Side-chain substitutions in a minibinder against a Hyalangium DjlA domain protein

The target is a co-chaperone DjlA N-terminal domain-containing protein from Hyalangium, and the sequence used may be just one domain of it.

Target sequence: MTDSPGLESRFYIEVLKLLLQVITSDDQIAPEELTHFSTVARRWNVPASEADVLMERLKQGQPLPAPDMGLLRSRPQDVMEAARTLVGVDQRIDAEELNMLVQIRELLGI

The starting binder has 72 residues and two helices: PPTEEERKEIEERIERIKKRREKNLKWHIKQKKKEIKSEESKKKAIEEIIEFIKLELSLYLMKKKELLKKLQ

This is the structural model for those sequences.
């Protein structure tokens, strides 16, 4: 169990701030989606306290804190790998998932 | 070509995205106003608001463009 954020954990907190807005920008979030996001955040060693804040705001329909776009743009391939994990592409990508990945690439400038 | 029902659903989704981006922007501006306590904090807050506006606009325009493709 990680008790403080390291450089990697801090990066993935900013990843969550961006990607959750891209993935959930349409409408309400199903409970199973929140469970999935929490599971992925744990896998990334994001502290539960940080992940819970983001998930609660999503659940309440409230804005997320602004992501550090400079940090995210400094590691674009790592952001894209994280995006594939969070979107849930594990076997076959559908058109909606592909469009989300394209949107993320454009936000990163790649 | 999309049905009337499909067109209406896409237009409603675009409106919901617009409202969410507006809500996010208003919230961030309000939070940054609370942080202003000096001229230096004011400059930093303004710079951060500009970056957030760019992000929110990009999210809105990209999602709107993608949904409009479904209308052909």
């Amino acid at each position: 169990m990680t008790d403080s954020p390291g450089l990697e954990s801090r990066f993935y907190i900013e990843v969550l701030k961006l990607l959750l807005q891209v993935i959930t920008s349409d409408d309400q979030i199903a409970p199973e989606e929140l469970t999935h996001f929490s599971t992925v955040a744990r896998r990334w060693n994001v502290p539960a306290s940080e992940a819970d804040v983001l998930m609660e705001r999503l659940k309440q329909g409230q804005p997320l804190p602004a992501p550090d776009m400079g940090l995210l743009r400094s590691r674009p391939q790592d952001v894209m790998e994280a995006a594939r994990t969070l979107v849930g592409v594990d076997q076959r990508i559908d058109a909606e998932e592909l469009n989300m990945l394209v949107q993320i690439r454009e936000l990163l400038g790649i | 070509p999309p049905t009337e029902e499909e067109r209406k659903e896409i237009e409603e989704r675009i409106e919901r995205i617009k409202k969410r981006r507006e809500k996010n922007l208003k919230w961030h501006i309000k939070q940054k106003k609370k942080e202003i306590k000096s001229e230096e904090s004011k400059k930093k807050a303004i710079e951060e608001i500009i970056e957030f506006i760019k992000l929110e606009l990009s999210l809105y325009l990209m999602k709107k463009k993608e949904l409009l493709k479904k209308l052909q």

The site takes in an acidic target loop from Thr24 to Gln28, a proline-rich loop from Gly61 to Pro67, and helical residues including Gln21, Val22, Gln103 and Leu107. The binder's first helix runs along the loops, while its second lies mostly against the helices.

Every structure and effect described here comes from comparing computed models, and none is measured. Each round is judged against the parent sequence, meaning the best design so far. Substitutions are always in the binder, and the residues they touch are the target's.

Round 1 combines R20Y and E56K. Arg20, on the first helix, hydrogen bonds to the backbone of Thr24, while Glu56, on the second, only grazes Gln21. One would expect this variant to bind much more weakly than the parent sequence. It has no reliable modeled placement, so new contacts cannot be read. Removing an arginine beside an acidic loop may be costly, but the charge reversal at 56 could also be responsible.

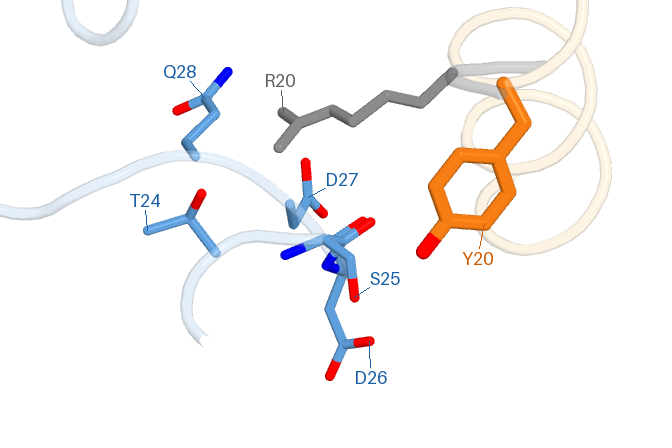
R20Y, overlaid on the parent pose near target Thr24 to Gln28, with the old side chain gray, the new one orange and target residues blue. Here and below, any dashes link polar atoms that lie close in one sampled model; the discussion ignores those that don't recur across predictions.

Round 2 tries I17H and R20K. Ile17 rests against Asp26, one turn from Arg20 and its bond to Thr24. With these two engineered in, the target is predicted to find the binder a looser partner. The pose is again uncertain. Lysine keeps the charge but lacks arginine's broad hydrogen-bonding group, and histidine is more polar than isoleucine, so either might disturb the fit against the loop.

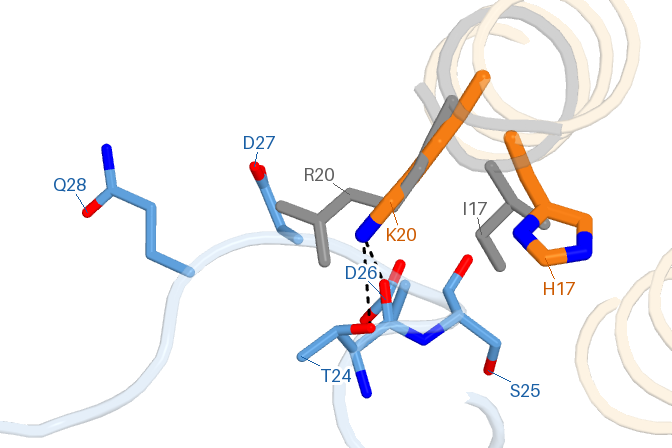
R20K and I17H beside target Thr24 to Gln28.

Round 3 pairs R16K with E56K. Arg16 lies against Asp27 and forms a salt bridge with it, and Glu56 sits at the edge of Gln21. Modeling suggests that the pair greatly loosens binding, leaving no dependable pose. E56K has now appeared in two large setbacks, though each time alongside the loss of an arginine.

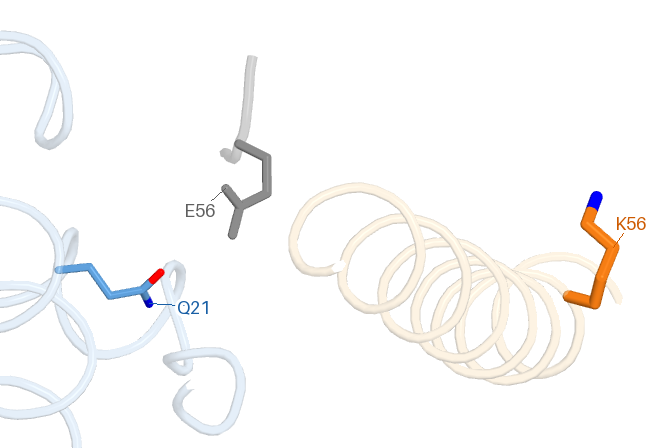
E56K, overlaid on the parent pose, with target Gln21.

Round 4 makes E56Q alone, exchanging the acid that brushes Gln21 for an amide of similar size. One would expect this variant to bind about as tightly as the parent sequence. Gln56 hydrogen bonds to Gln21, and the binder's Leu55 and Arg20 gain contacts, but its Lys63 loses a bond to the backbone of target Val22. These shifts may cancel, and the negative charge at 56 looks dispensable. The substitution is not kept.

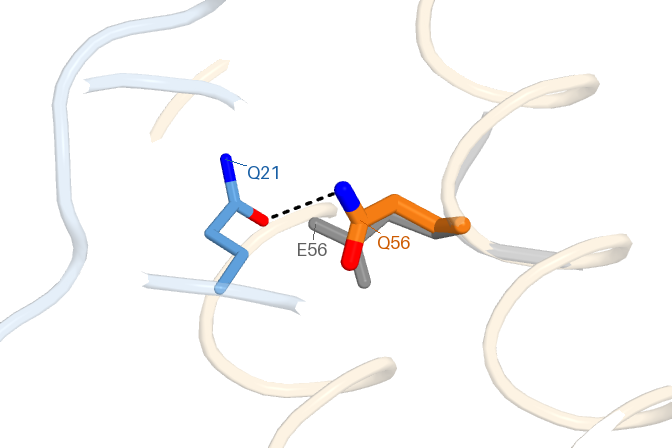
E56Q next to target Gln21.

Round 5 is L55F, in the middle of the second helix, where Leu55 packs against Pro67 alone. With phenylalanine here, the target should find the binder a tighter partner, according to the prediction. The ring keeps Pro67 and also reaches Leu18, Gln21, Met69 and Leu107. It probably fills a largely hydrophobic hollow that leucine leaves partly empty. Meanwhile, the salt bridge to target Asp27 passes from the binder's Arg16 to its Arg20. L55F joins the parent sequence.

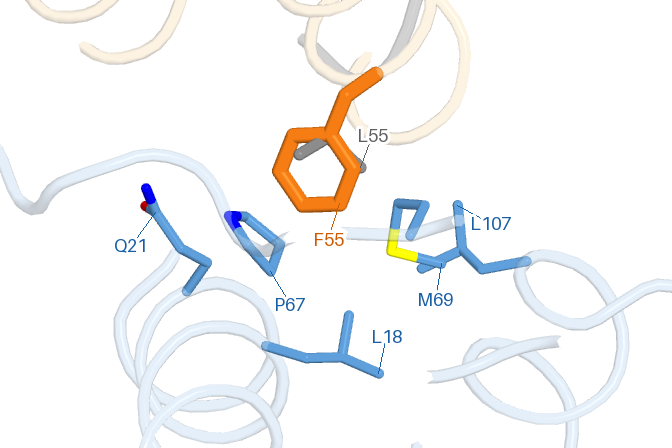
L55F among target Leu18, Gln21, Pro67, Met69 and Leu107.

Round 6 reverses a charge with E40K, at a second-helix position that has no lasting contact with the target. The modeled complex suggests essentially no change in binding. Lys40 stays clear of the target too, which probably explains the tolerance. The binder's Arg20 lets go of target Asp27, and its Glu66 of target Gln103, without evident cost. The parent sequence keeps Glu40.

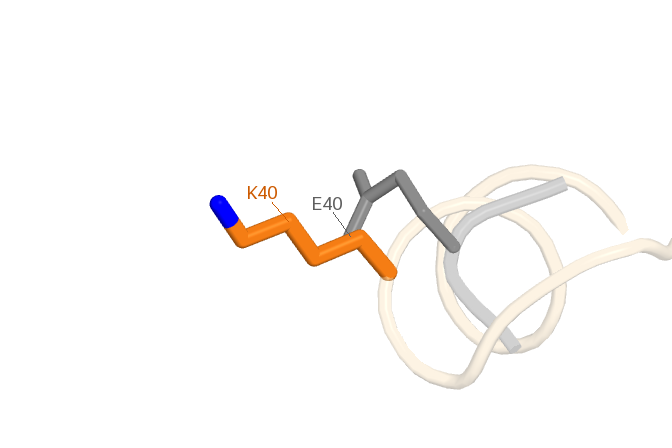
E40K, with no target residue near enough to draw.

Round 7 brings together H28E and E56L. His28, on the first helix, hydrogen bonds to the backbone of Leu64 and Ala66 and leans on Ala66, while Glu56 hardly reaches Gln21. One would expect far weaker binding than the parent sequence gives, and the variant finds no convincing placement. An acid may suit the proline-rich loop poorly, and leucine cannot hydrogen bond to Gln21, but this round cannot separate the two effects.

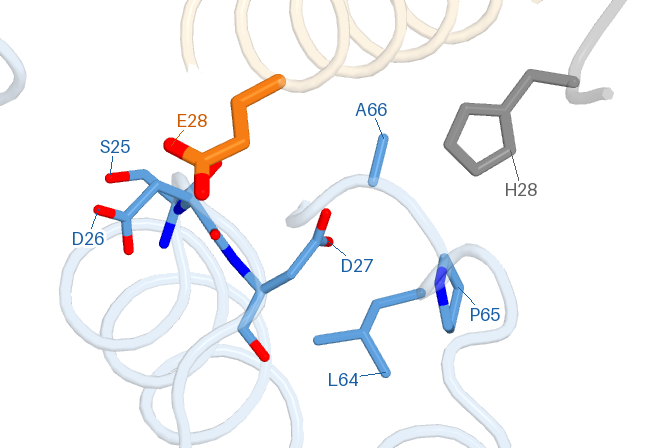
H28E, overlaid on the parent pose, with target Leu64, Pro65, Ala66 and Ser25 to Asp27.

Round 8 makes I50L and S58K, both on the second helix. Ile50 has no steady target contact, and Ser58 just skims Leu107. Engineering in the pair is predicted to give the target a tighter partner. Leu50 remains off the interface, whereas Lys58 lies along Glu106 and Leu107 and hydrogen bonds to the backbone of Glu106. The binder's Ile17 also picks up target Ser25. Lysine's reach and positive charge plausibly suit this acidic helix end, although neither substitution is tested alone. Both are carried forward.

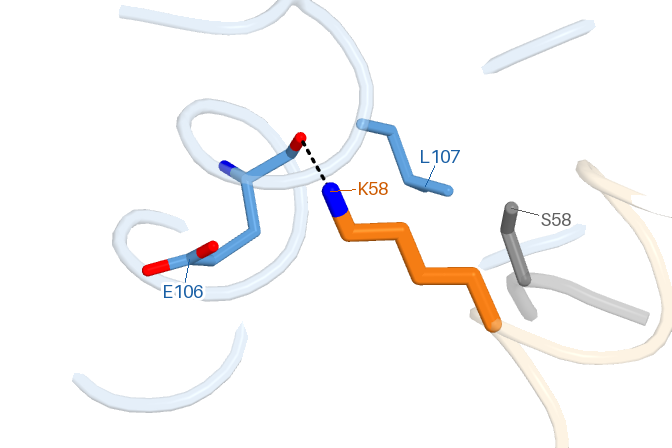
S58K beside target Glu106 and Leu107.

Round 9 tests H28E by itself. Here His28 packs against Pro65 and Ala66 and bonds to the backbone of Leu64 and Ala66. The models suggest that this one substitution sharply loosens binding, with no trustworthy pose remaining. It could therefore account for round 7 without help from E56L. The likely problem is a negative charge pressed against nonpolar side chains and backbone carbonyls, which offer it little compensation.

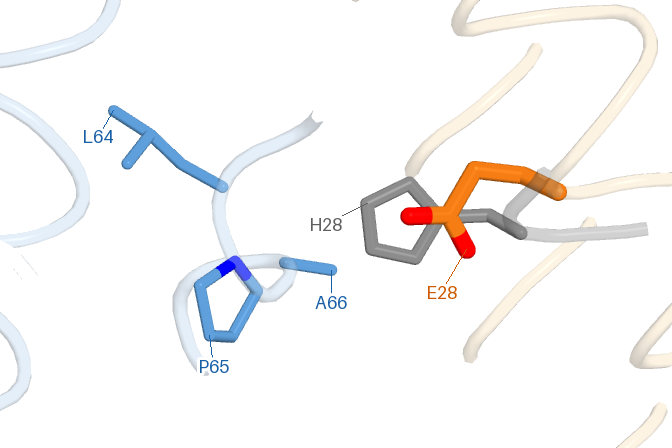
H28E, overlaid on the parent pose, with target Leu64, Pro65 and Ala66.

Round 10 combines R16K and K63E. Arg16 now forms a salt bridge with Asp26. Lys63, on the second helix, hydrogen bonds to Gln103 and the Val22 backbone, and packs against both residues and Ser25. One would expect this variant to bind much more weakly, and its position on the target is unresolved. Glutamate cannot donate lysine's hydrogen bonds and would add negative charge near the acidic loop, though R16K may contribute as well.

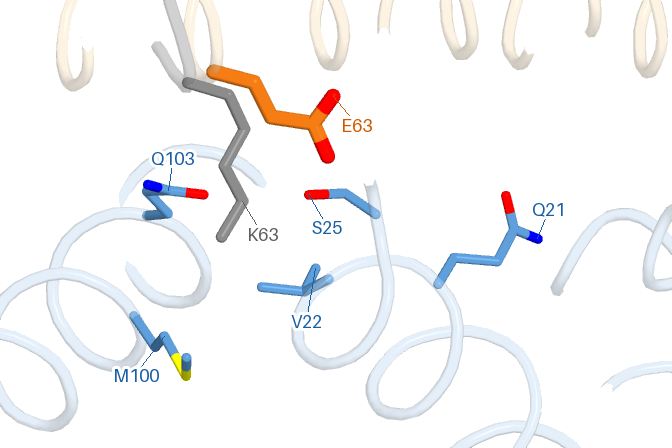
K63E with target Gln21, Val22, Ser25, Met100 and Gln103.

Round 11 tries N24Q and L59P. Asn24, on the first helix, hydrogen bonds to Gln21 and touches Pro63, while Leu59, on the second, packs against Gln21 and Val22. The target is predicted to find this variant a far looser partner. No clear pose emerges. Proline is the natural suspect, since it interrupts a helix's backbone hydrogen bonds, but the longer glutamine might also misplace the amide at 24.

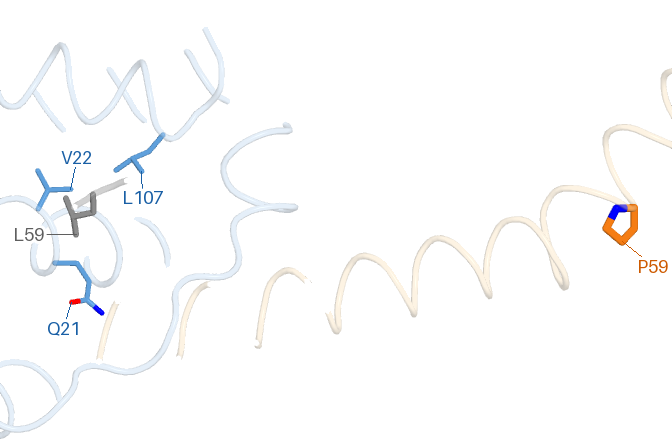
L59P, overlaid on the parent pose, with target Gln21, Val22 and Leu107.

Round 12 makes P1S and R21K. Pro1, at the binder's N-terminus, has no steady target contact, and the binder's Arg21 hydrogen bonds to the target's Gln21. The modeled complex suggests that the pair tightens binding greatly. Ser1 stays away from the target, and Lys21 only brushes Gln21 and Ser25, so their own contacts do not explain the gain. Nearby, the binder's Asn24 gains packing and a backbone hydrogen bond with target Leu64, and its Trp27 meets target Arg57. The binder's His28 loses Pro65 and its backbone bonds, so those bonds appear dispensable. The first helix may simply be seated better. Both substitutions enter the parent sequence.

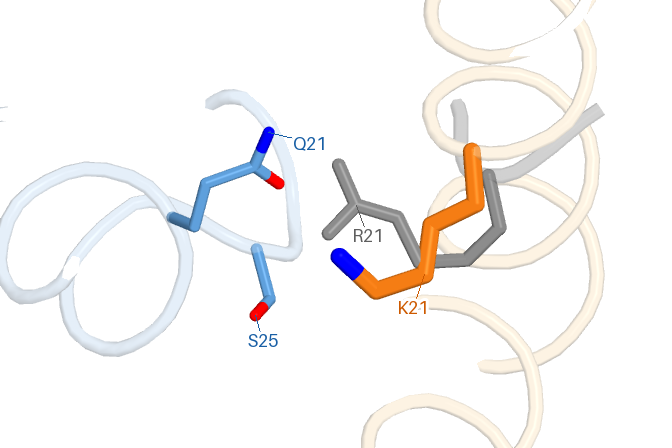
R21K near target Gln21 and Ser25.

Round 13 pairs R20W with K70R. Arg20 hydrogen bonds to Thr24 and forms a salt bridge with Asp27, and Lys70, near the C-terminus, forms one with Glu96. One would expect weaker binding than with the parent sequence. Trp20 bonds to the Thr24 backbone and spreads across Ser25 to Asp27 and Gly61 to Leu64, while Arg70 makes no steady contact. Both salt bridges disappear, as do the binder's Asn24 packing with target Leu64 and its Glu56 bond to target Gln21. The broader contact apparently fails to repay these losses.

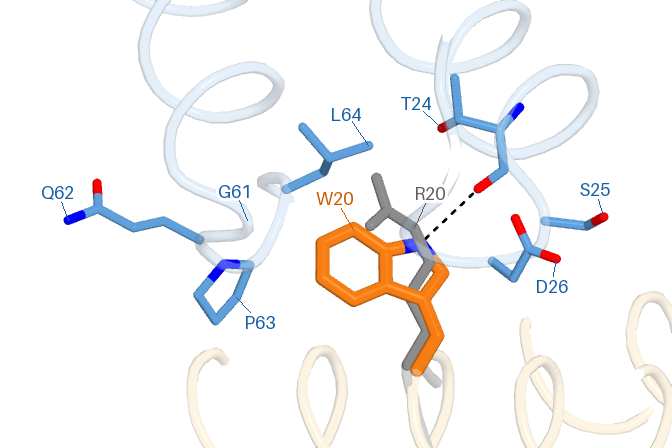
R20W with target Thr24 to Asp26 and Gly61 to Leu64.

Round 14 introduces K23S and M62H. Lys23 bonds to the Gly61 backbone and lies against Pro63, while Met62 packs against Gln103, Glu106 and Leu107. With both engineered in, the predicted result is a much looser partner for the target. Ser23 scarcely reaches Pro63. His62 keeps Gln103 and hydrogen bonds to Glu106, but loses Leu107. Each helix gives up a long, flexible side chain, and the lost packing probably outweighs the new polar contact.

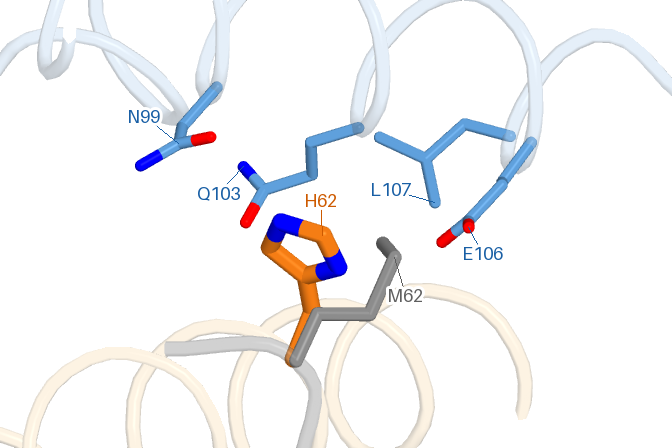
M62H with target Asn99, Gln103, Glu106 and Leu107.

Round 15 is R16Y alone. In the current parent sequence, Arg16 makes only glancing contact with Asp26 and Gln28. Modeling suggests that tyrosine here greatly loosens binding, and it yields no settled pose. Such light contacts do not explain so large an effect. Arginine may provide longer-range attraction to the acidic loop, or the ring may fit badly there.

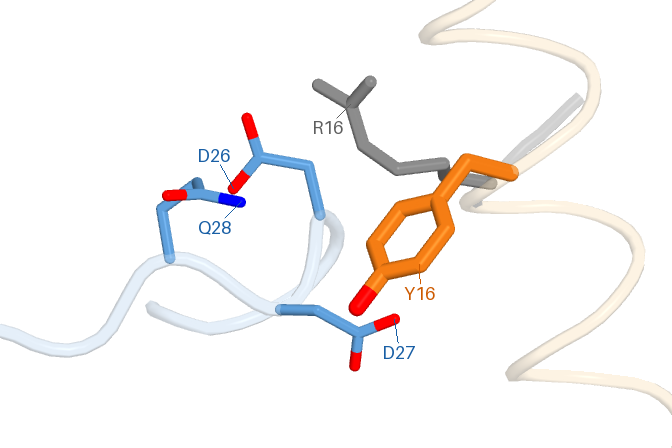
R16Y, overlaid on the parent pose, with target Asp26, Asp27 and Gln28.

Round 16 combines I17V and E66F. Ile17 packs against Ser25 and Asp26, and Glu66, late in the second helix, hydrogen bonds to Asn99 and Gln103. One would expect this variant to bind much more weakly than the parent sequence. Val17 retains only Asp26, while Phe66 lies against Ala95, Glu96 and Asn99 without hydrogen bonding. The binder's three arginines facing the site, at 13, 16 and 20, gain contacts, but its Asn24 loses target Leu64 and its Leu59 loses target Gln21. A ring on this polar patch, the shorter valine, or both may shift the binder's seating.

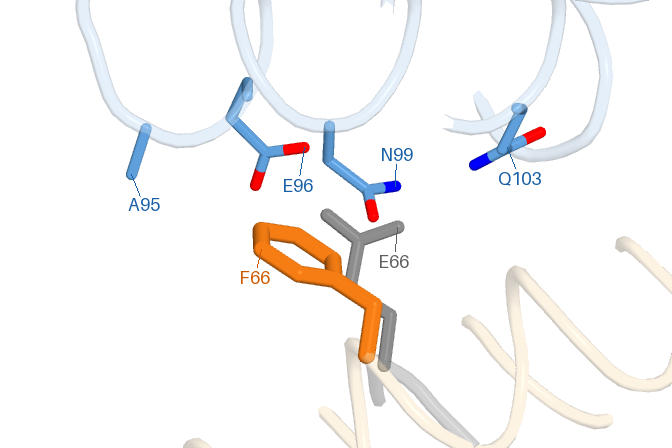
E66F with target Ala95, Glu96, Asn99 and Gln103.

Round 17 makes R13N and N24V. Arg13 forms a salt bridge with Asp26, and Asn24 links Gln21 to the Leu64 backbone through hydrogen bonds. The target is predicted to find this a far looser partner, and the models give it no firm placement. Asparagine at 13 has no charge to offer, and valine at 24 has no side-chain hydrogen bonds, so either loss could matter.

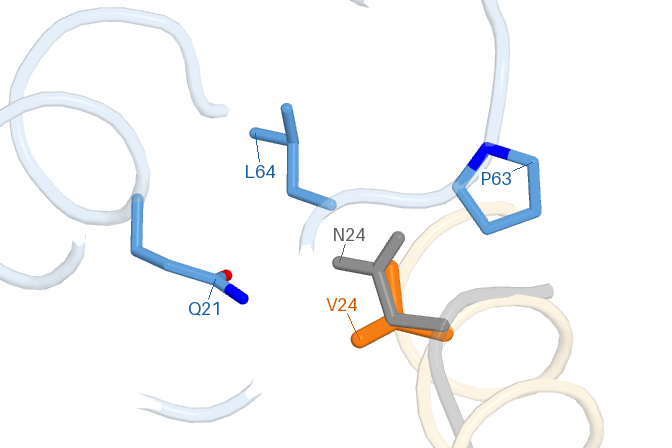
N24V, overlaid on the parent pose, with target Gln21, Pro63 and Leu64.

Round 18 tries R16K and K63R, both of which preserve charge. Arg16 skims Asp26 and Gln28, while Lys63 packs against and hydrogen bonds to Val22 and Gln103. The modeled complex suggests much looser binding. Lys16 just grazes Asp27. Arg63 forms a salt bridge with Asp26 and still touches Gln103, but gives up Val22 and both hydrogen bonds. Lysine's particular fit at 63 may matter as well as its charge, although R16K accompanies both substitutions tried there.

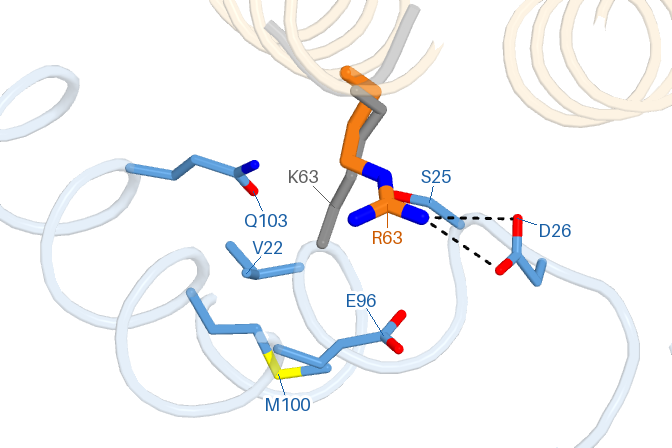
K63R with target Val22, Ser25, Asp26, Glu96, Met100 and Gln103.

The best design overall comes from round 12 and carries P1S, R21K, I50L, L55F and S58K. Its interface is modeled with confidence, and it is predicted to bind much more tightly than the starting design.

Final sequence: SPTEEERKEIEERIERIKKRKEKNLKWHIKQKKKEIKSEESKKKAIEEILEFIKFELKLYLMKKKELLKKLQ

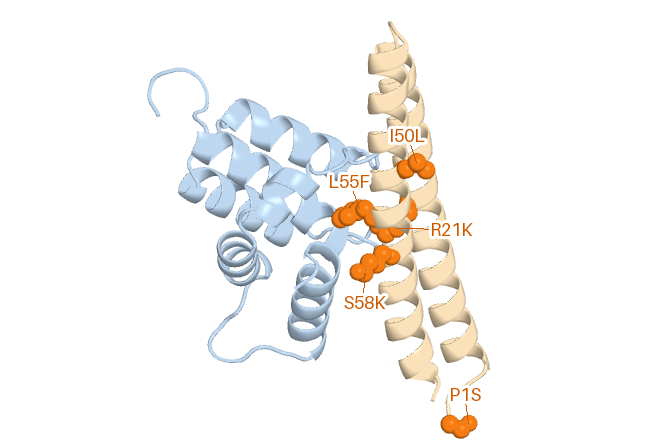
The final complex, with the target pale blue, the binder pale orange and side chains that differ from the start shown as orange spheres.

For this target, the predictions favor an aromatic ring at binder position 55, reaching target Leu18, Pro67, Met69 and Leu107, with Leu59 and Met62 continuing the nonpolar face. Around that face they favor long or polar binder side chains: Lys58 by target Glu106, Lys63 by the Val22 backbone and Gln103, Glu66 by Asn99 and Gln103, and Lys70 by Glu96.

On the first helix, they favor arginines at 13, 16 and 20, together with Ile17, facing the target's acidic loop. The binder's Lys23, Asn24, Trp27 and His28 line the proline-rich loop, with the small amide at 24 also reaching target Gln21. Lysine at 21 is favored in company with Ser1.

The clearest things to avoid are glutamate at 28 and tyrosine at 16, each tested alone. Evidence from paired substitutions also argues against proline within the second helix, lysine at 16 or 56, replacing Lys63, and trading polar contacts for aromatic bulk at 20 or 66. At those last two positions, touching more of the target does not bring better predicted binding.